The target is a ubiquitin-like domain-containing protein from Bacteroidota.

Target sequence, possibly a single domain of the protein: MKKEKITIKVLIENDRIYVDDYNANQKVQVIVNKTLANLNITAEGRELRHEDGEPITDFSKTIEEANIQDGECLRFVKKSTKPDRDKGFA

Starting nanobody, numbered sequentially along the chain: QVQLQESGGGLVQAGGSLRLSCAASGRTFSIYYMGWFRQAPGKEREFVATVVRSSGITVYADFVKGRFTLSRDNAKNMVYLQMNSLKPEDTAVYYCGAAPRGGVVTDPSSIAYWGQGTQVTVSS

Predicted starting complex, target first:
């Protein structure tokens, strides 16, 4: 058994990247909590997605159960009532 | 205390290559994520690349587009940035930086220690 920690990146609103190490048996909620704390933002109105855009909705799953891969860059984005254009670059 | 020293900058023609080096003091690699930033005249300092684990997992800014390769030599406490296919817009002062673990690696404000910088100039 050589699987120690994995590195997960979180891209926040096409701008900032938070990077940390996790055990695959930790819950997805841990990624979210650390990201929010380090950027001093809240989860309200935001959603987490895989690199390919697939939503991650159950944060009580472990990182392994959510199929989050070592080195993956998750997306943490505001929910939108329209395509990306409303988020603009402002 | 962390001390960082860059070298390897210079003048090069467009399409050319340079290899930047960063020497880090003491136990820097066991504590910090090491990375490169750059600052062009009149612009803010911007993220280029970082190594986030000793195993070599790297993060690159989008503008790199495979042209730069970051590597490290743990025995020598050295981080390298191999820059290929250089363009005039790559002209900048390049800085080595040490970021604490659990950080926003794209944010210059997350860097605890900076080197002095090394000038890279790419002529057309």
């Amino acid at each position: 058994m050589k699987k120690e920690k994995i590195t997960i990146k979180v891209l926040i609103e096409n701008d900032r990247i938070y990077v940390d190490d996790y055990n695959a048996n930790q819950k997805v909620q841990v990624i979210v909590n650390k990201t929010l704390a380090n950027l001093n933002i809240t989860a309200e109105g935001r959603e987490l997605r895989h690199e390919d855009g697939e939503p991650i909705t159950d944060f009580s799953k472990t990182i392994e159960e959510a199929n989050i891969q070592d080195g993956e860059c998750l997306r943490f984005v505001k929910k939108s009532t329209k395509p990306d254009r409303d988020k603009g670059f402002a | 205390q962390v001390q960082l020293q860059e070298s390897g900058g210079g003048l090069v023609q467009a399409g050319g290559s340079l290899r930047l080096s960063c020497a880090a003091s003491g136990r820097t690699f066991s504590i910090y994520y090491m990375g490169w930033f750059r600052q062009a005249p009149g612009k803010e300092r911007e993220f280029v690349a970082t190594v986030v684990r000793s195993s070599g997992i790297t993060v690159y800014a989008d503008f790199v587009k495979g042209r730069f390769t970051l590597s490290r030599d743990n025995a020598k406490n050295m981080v390298y940035l191999q820059m290929n296919s250089l363009k005039p817009e790559d002209t900048a002062v390049y800085y080595c930086g040490a970021a604490p673990r659990g950080g926003v690696v794209t944010d210059p404000s997350s860097i605890a220690y900076w080197g002095q910088g090394t000038q890279v100039t790419v002529s057309s």

Every structure and binding outcome here is computed, and none has been measured.

## Step 1: Position 33

Swapping the binder's Tyr33 to Gly, in CDR1, is predicted to weaken binding. The tyrosine only grazes target Val19, Asp20 and Asp21, yet the variant has no reliable pose. Those light contacts hardly explain the loss, so the ring may instead support the neighboring loops. Tyr33 stays.

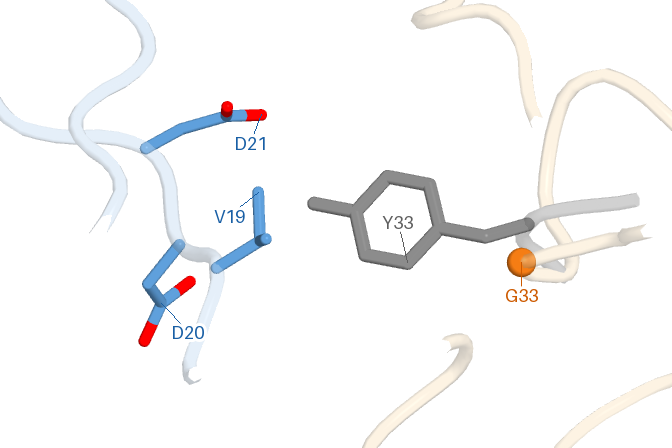
Tyr33 to Gly, overlaid on the earlier pose near target Val19, Asp20 and Asp21, with the old side chain gray, the new residue orange and the target blue. Only one of the repeated predictions is pictured each time, with dashes for its possible hydrogen bonds; some don't hold up in repeat predictions, and the text doesn't count them.

## Step 2: Positions 59 and 103

Val59 to Ala in CDR2, with Gly103 to Leu in CDR3, lowers predicted binding. Val59 rests against target Lys9 and Ile17, while Gly103 forms a main-chain hydrogen bond with target Val19. The variant cannot be placed with confidence. Alanine may cover too little surface, or leucine may crowd the backbone pairing. Neither is kept.

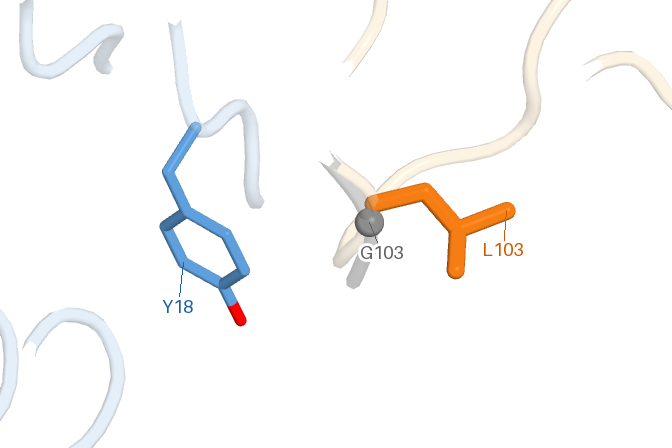
Gly103 to Leu, beside target Tyr18.

## Step 3: Positions 32 and 102

Tyr32 to Phe in CDR1 and Gly102 to Asn in CDR3 are together predicted to strengthen binding greatly. Tyr32 has no consistent contact, whereas Phe32 lies against target Val19, Asp20 and Asp21, perhaps settling closer without a hydroxyl to accommodate. Where Gly102 only brushes the surface, Asn102 hydrogen-bonds to target Tyr18 and packs against it and Asp20.

CDR2 adjusts too. Ser55 and the backbone of Thr58 gain hydrogen bonds to target Thr7 and Lys9, respectively, while Val52 loses its packing on target Val19 and Arg53 its packing on Thr7. The credit cannot be divided between the swaps, and both enter the best design so far.

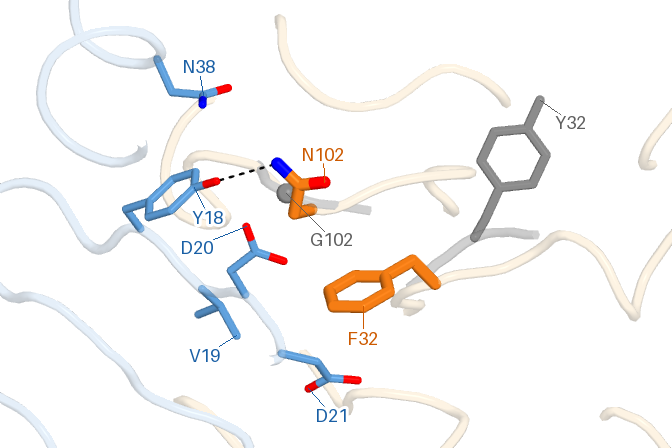
Tyr32 to Phe and Gly102 to Asn, with target Tyr18, Val19, Asp20, Asp21 and Asn38.

## Step 4: Position 54

Predicted binding falls sharply with Ser54 to Pro in CDR2. Serine donates a hydrogen bond to target Asp21, and proline finds no lasting contact. Proline has neither a hydroxyl nor a backbone NH to offer a carboxylate, and its ring may also distort the loop. Ser54 is retained.

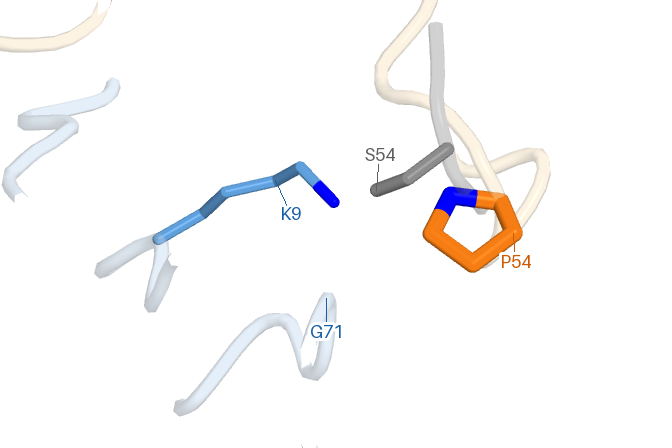
Ser54 to Pro, with the old binder overlaid on the new pose and target Lys9 and Gly71 drawn.

## Step 5: Positions 55 and 58

The CDR2 pair Ser55 to Asp and Thr58 to Asn is expected to weaken binding. Asp55 keeps the hydrogen bond to target Thr7 and packs against it, but brings a negative charge close to target Asp70. Asn58 loses the backbone hydrogen bond to target Lys9. Repulsion, the lost bond or both may outweigh new contacts from Val52 to target Val19 and from Ser54 to target Thr7. Both swaps are dropped.

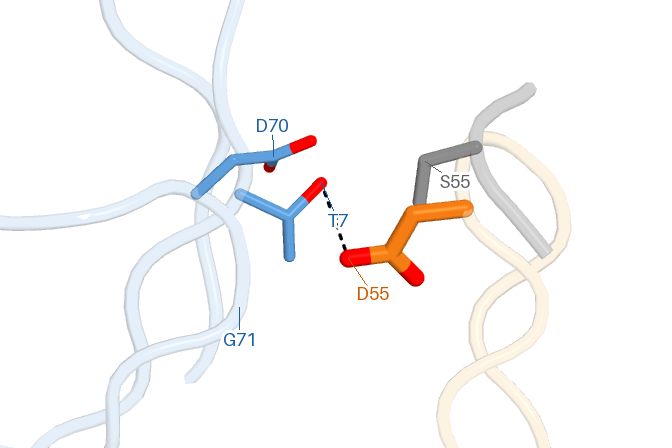
Ser55 to Asp, near target Thr7, Asp70 and Gly71.

## Step 6: Positions 59 and 103

Combining Val59 to Ile with Gly103 to Arg is predicted to weaken binding severely. No dependable pose remains to show Val59's packing on target Lys9 and Ile17 or Gly103's pairing with target Val19. Isoleucine adds little bulk and arginine a great deal, which makes position 103 the likelier cause, though the pair cannot prove it. Neither goes forward.

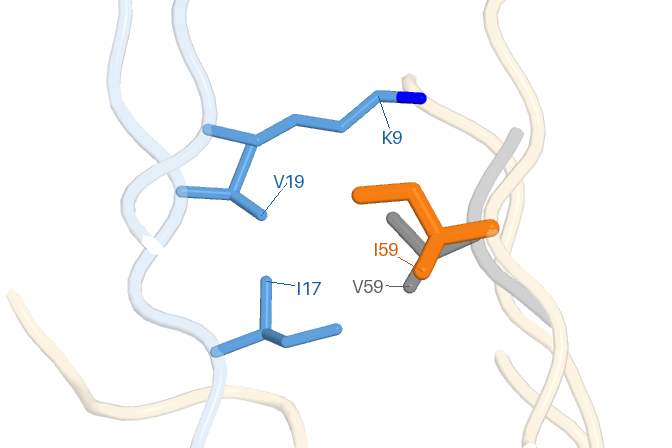
Val59 to Ile, overlaid on the earlier pose beside target Lys9, Ile17 and Val19.

## Step 7: Position 103

On its own, Gly103 to Phe causes a large drop in predicted binding. The complex becomes uncertain, and this time position 103 alone is responsible. Glycine probably lets the loop come close enough, or bend as needed, to pair with the backbone of target Val19. That reading also fits the leucine and arginine variants. Gly103 stays.

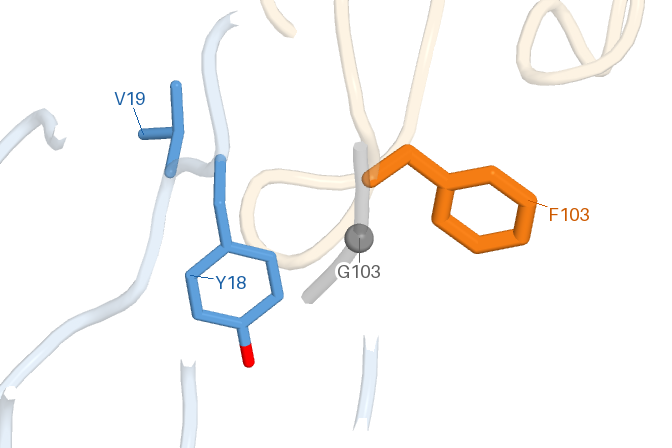
Gly103 to Phe, next to target Tyr18 and Val19.

## Step 8: Positions 32, 59 and 107

Phe32 to Leu, Val59 to Asp and Asp107 to Gly together leave predicted binding far weaker. The variant has no trustworthy pose. Leucine replaces the flat ring lying on target Val19, Asp20 and Asp21, aspartate puts a charge by the nonpolar target Ile17, and glycine removes CDR3's salt bridge to target Arg16. Any of these could be costly, and all are set aside.

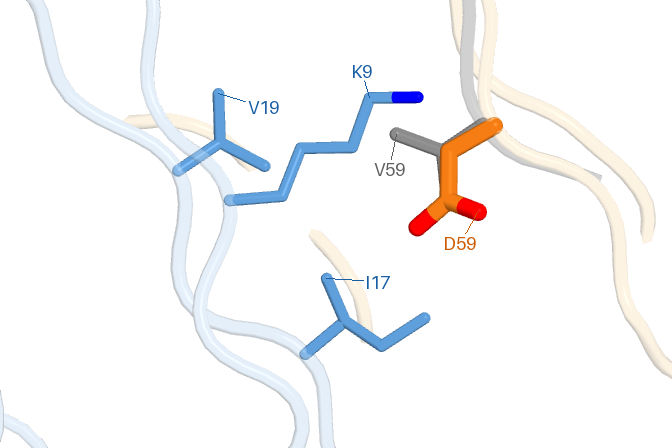
Val59 to Asp, overlaid on the earlier pose with target Lys9, Ile17 and Val19.

## Step 9: Position 58

Thr58 to Trp is predicted to weaken binding markedly. The backbone hydrogen bond to target Lys9 fades to a glancing contact, and the whole pose shifts. Binder Arg101 gains a salt bridge to target Asp21, but Phe32 leaves target Asp20 and Asp21, and Asn102 loses its bond to target Tyr18. A bulky side chain can apparently disturb even a contact made through the backbone. Thr58 remains.

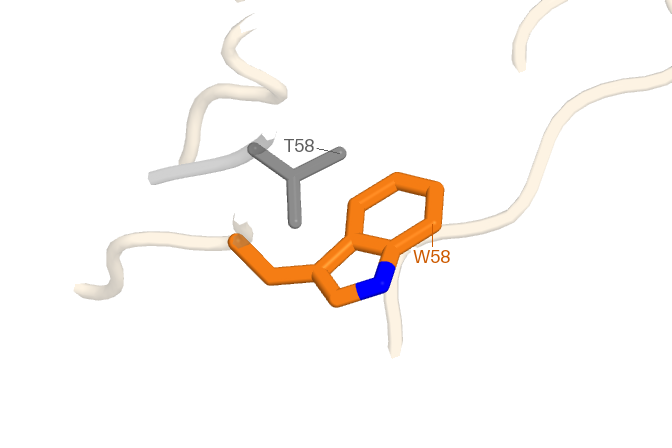
Thr58 to Trp, with no target residue near enough to draw.

## Step 10: Position 107

Asp107 to Glu brings a steep loss of predicted binding. Aspartate forms a salt bridge with target Arg16, and although glutamate carries the same charge, the variant lacks a credible pose. The extra methylene may misplace the carboxylate or unsettle CDR3, but the contacts do not account for so large an effect. Asp107 is kept.

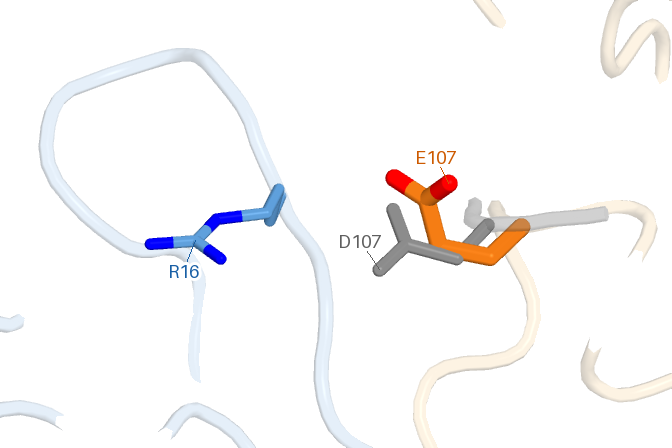
Asp107 to Glu, beside target Arg16.

## Step 11: Positions 32, 105 and 107

With Phe32 to Glu, Val105 to Lys and Asp107 to Ser, modelled binding weakens greatly. No clear complex emerges. Glu32 would face the acidic target Asp20 and Asp21. Lys105 would put a charge where valine packs against target Ile17 and Val19 and pairs with the Ile17 backbone. Ser107 cannot form the salt bridge to target Arg16. The blame cannot be apportioned, and none is adopted.

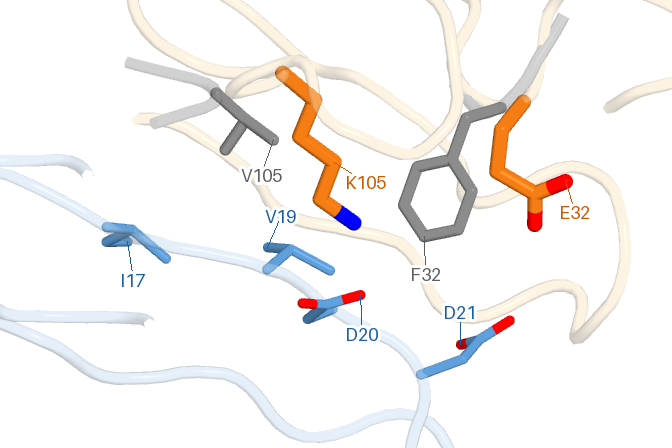
Val105 to Lys and Phe32 to Glu, overlaid on the earlier pose with target Ile17, Val19, Asp20 and Asp21.

## Step 12: Positions 55 and 106

Ser55 to Ala plus Thr106 to Pro, in CDR3, is predicted to weaken binding substantially. Ser55 hydrogen-bonds to target Thr7, while Thr106 packs against target Arg16 and Ile17 and bonds to the Ile17 backbone. Both swaps remove a hydroxyl, and proline also constrains the loop, which may be why the pose is left unresolved. Both are discarded.

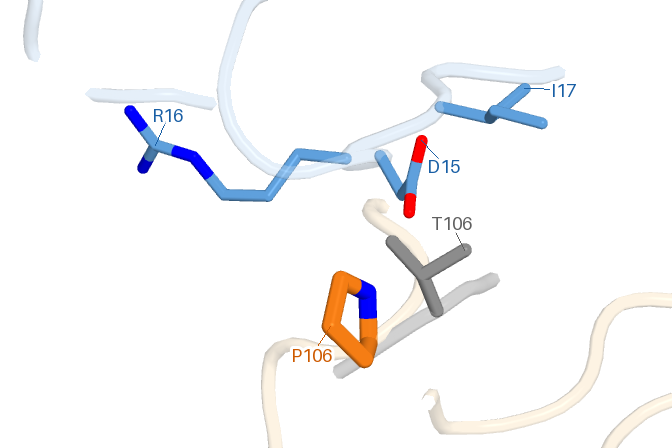
Thr106 to Pro, near target Asp15, Arg16 and Ile17.

## Step 13: Positions 52 and 57

Val52 to Asn and Ile57 to Asn, both in CDR2, leave predicted binding about the same. Position 52 goes from marginal contact to none that persists. Position 57 trades packing on target Thr7 and Gly71 for a hydrogen bond to Thr7, while Ser55 loses its own bond there. Binder Asn102 gains contacts with target Val19, Asp20 and Asp21 as Phe32 withdraws from the aspartates. Gains and losses seem to cancel, and the best design so far stands.

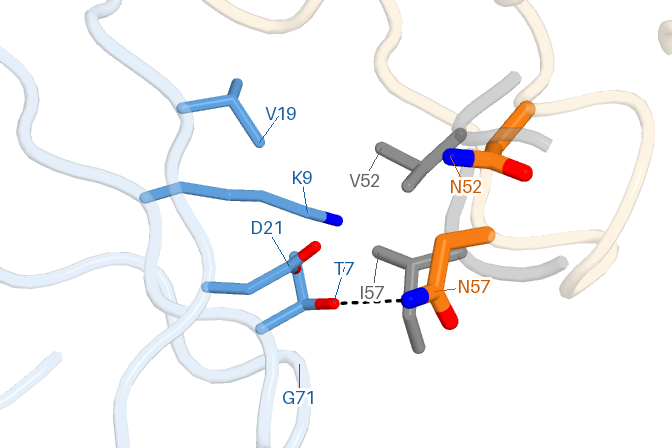
Ile57 to Asn and Val52 to Asn, with target Thr7, Lys9, Val19, Asp21 and Gly71.

## Step 14: Positions 104 and 105

Much weaker binding is predicted for Val104 to Met with Val105 to Ile, in CDR3. Val104 nestles against target Arg16, Asn38 and Leu39, and Val105 against target Ile17 and Val19. Both replacements are still hydrophobic, yet the binder can no longer be positioned reliably. At least one site probably has little room for a longer side chain, so the valines stay.

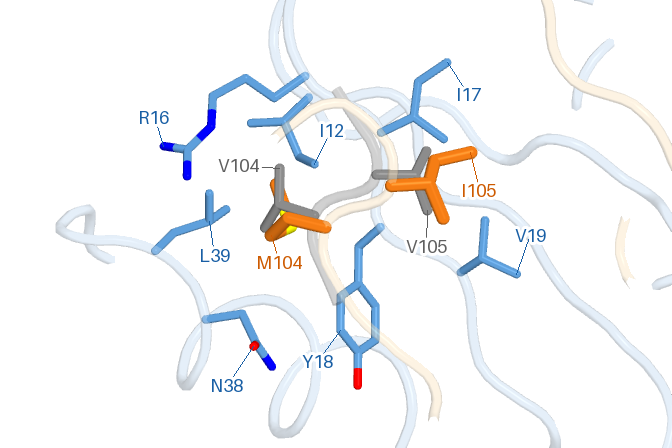
Val104 to Met and Val105 to Ile, among target Ile12, Arg16, Ile17, Tyr18, Val19, Asn38 and Leu39.

## Step 15: Position 57

Ile57 to His is predicted to strengthen binding. Histidine preserves the packing on target Thr7 and Gly71 and also reaches target Asp70, packing against it and forming a hydrogen bond. A ring with polar nitrogens seems well suited to this acidic loop. The gain comes even though binder Val104 loses contact with target Arg16 and Asn38, and binder Asp62 approaches the like-charged target Asp15. His57 joins the best design so far.

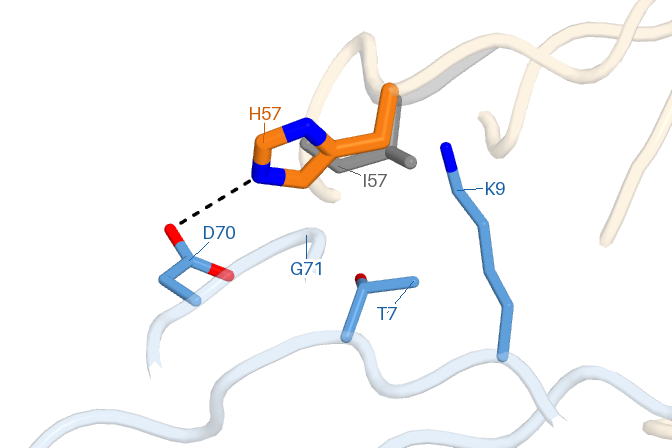
Ile57 to His, with target Thr7, Lys9, Asp70 and Gly71.

## Step 16: Positions 52 and 102

Val52 to Leu together with Asn102 to Gln weakens predicted binding. Leucine packs against target Thr7 and Val19, which valine only skims, but Phe32 loses its contact with Val19. Gln102 still lies on target Tyr18 and Asp20, without the hydrogen bond to Tyr18. These losses may outweigh the added packing and the easing of binder Asp62 away from target Asp15. Neither swap is retained.

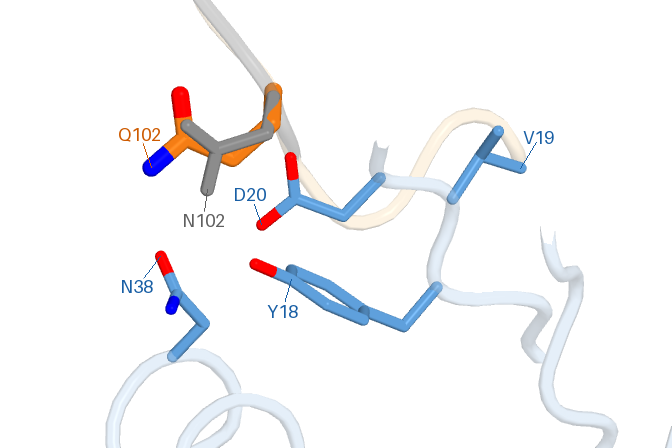
Asn102 to Gln, near target Tyr18, Val19, Asp20 and Asn38.

## Step 17: Position 106

Thr106 to Arg alone is expected to weaken binding drastically. Threonine fits against target Arg16 and Ile17 and bonds to the Ile17 backbone, whereas the arginine variant has no convincing pose. A long cationic side chain is probably a poor match for such a close backbone contact, especially beside target Arg16. The swap is not taken up.

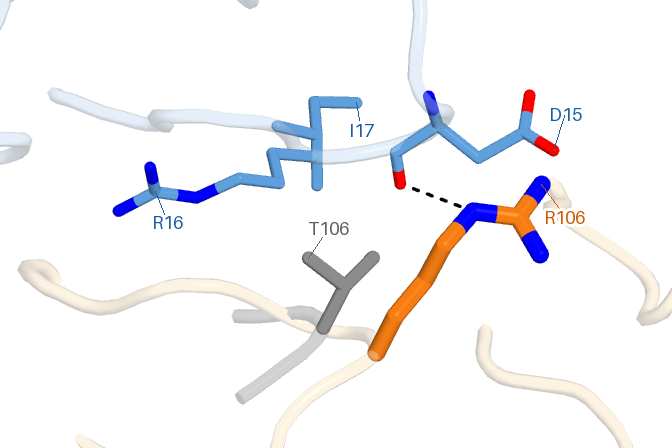
Thr106 to Arg, beside target Asp15, Arg16 and Ile17.

## Step 18: Positions 59, 102 and 106

Val59 to Thr, Asn102 to Gly and Thr106 to Asn are jointly predicted to strengthen binding. Thr59, similar in shape to valine, keeps the packing on target Ile17 and adds a hydrogen bond to target Lys9. Asn106 holds threonine's contacts and also bonds to the backbone of target Asp15. Position 102 returns to glycine, giving up its packing and its bond to target Tyr18.

Elsewhere, binder Val104 regains target Arg16, Asp62 moves clear of target Asp15, and Asp107 loses its salt bridge to Arg16. The new hydrogen bonds plausibly drive the gain, but no swap is tested alone. All three are carried forward.

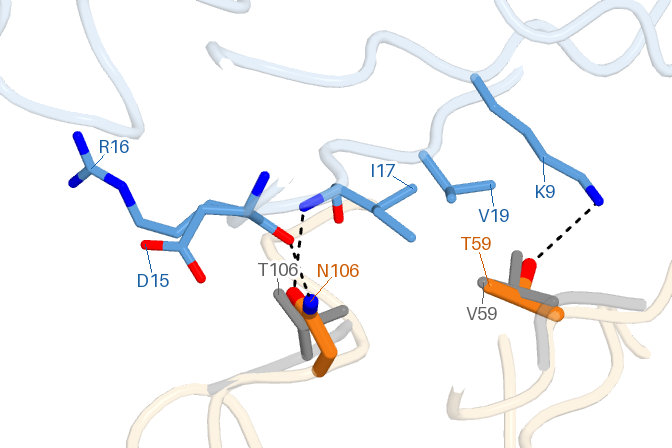
Thr106 to Asn and Val59 to Thr, with target Lys9, Asp15, Arg16, Ile17 and Val19.

## The resulting design

The best design overall comes from step 18 and carries Tyr32 to Phe, Ile57 to His, Val59 to Thr and Thr106 to Asn. It has a confidently modelled interface and is predicted to bind far more strongly than the starting nanobody.

Final sequence: QVQLQESGGGLVQAGGSLRLSCAASGRTFSIFYMGWFRQAPGKEREFVATVVRSSGHTTYADFVKGRFTLSRDNAKNMVYLQMNSLKPEDTAVYYCGAAPRGGVVNDPSSIAYWGQGTQVTVSS

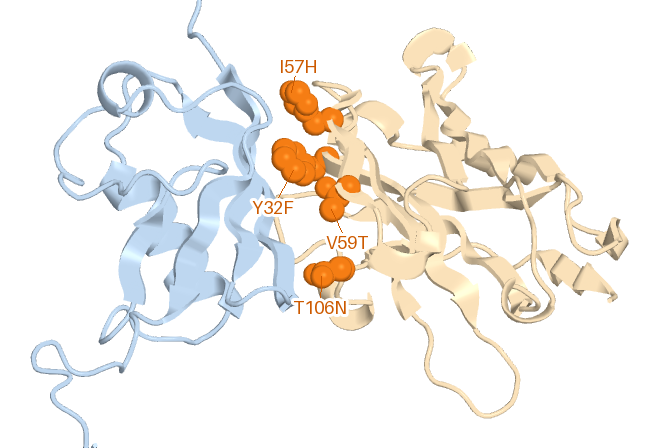
The final complex, with the target pale blue, the binder pale orange and the side chains that differ from the start as orange spheres.

## What this target wants

The predictions favor a CDR3 that pairs backbone to backbone with the target strand from Asp15 to Asp21. That means glycine at binder position 103, opposite target Val19, and compact valines at 104 and 105, against target Arg16, Leu39, Ile17 and Val19. Position 106 suits a short polar side chain that can bond to the target backbone, with asparagine in the best design.

In CDR2, they favor small hydroxyl side chains: Ser54 for target Asp21, Ser55 for target Thr7, and Thr58 and Thr59 by target Lys9. His57, which reaches target Asp70, is the one improvement isolated to a single swap. In CDR1, they favor Phe32 over the target's Asp20 and Asp21, with Tyr33 left in place. The binder's Asn102 contacts and Asp107 salt bridge appear dispensable, although glutamate at 107 fares badly.

The predictions argue against bulk at binder positions 58 and 103, proline at 54 and arginine at 106. On the less certain evidence of combined swaps, they also discourage proline at 106, longer side chains at 104 and 105, and acidic residues facing the target's Asp20, Asp21 or Asp70.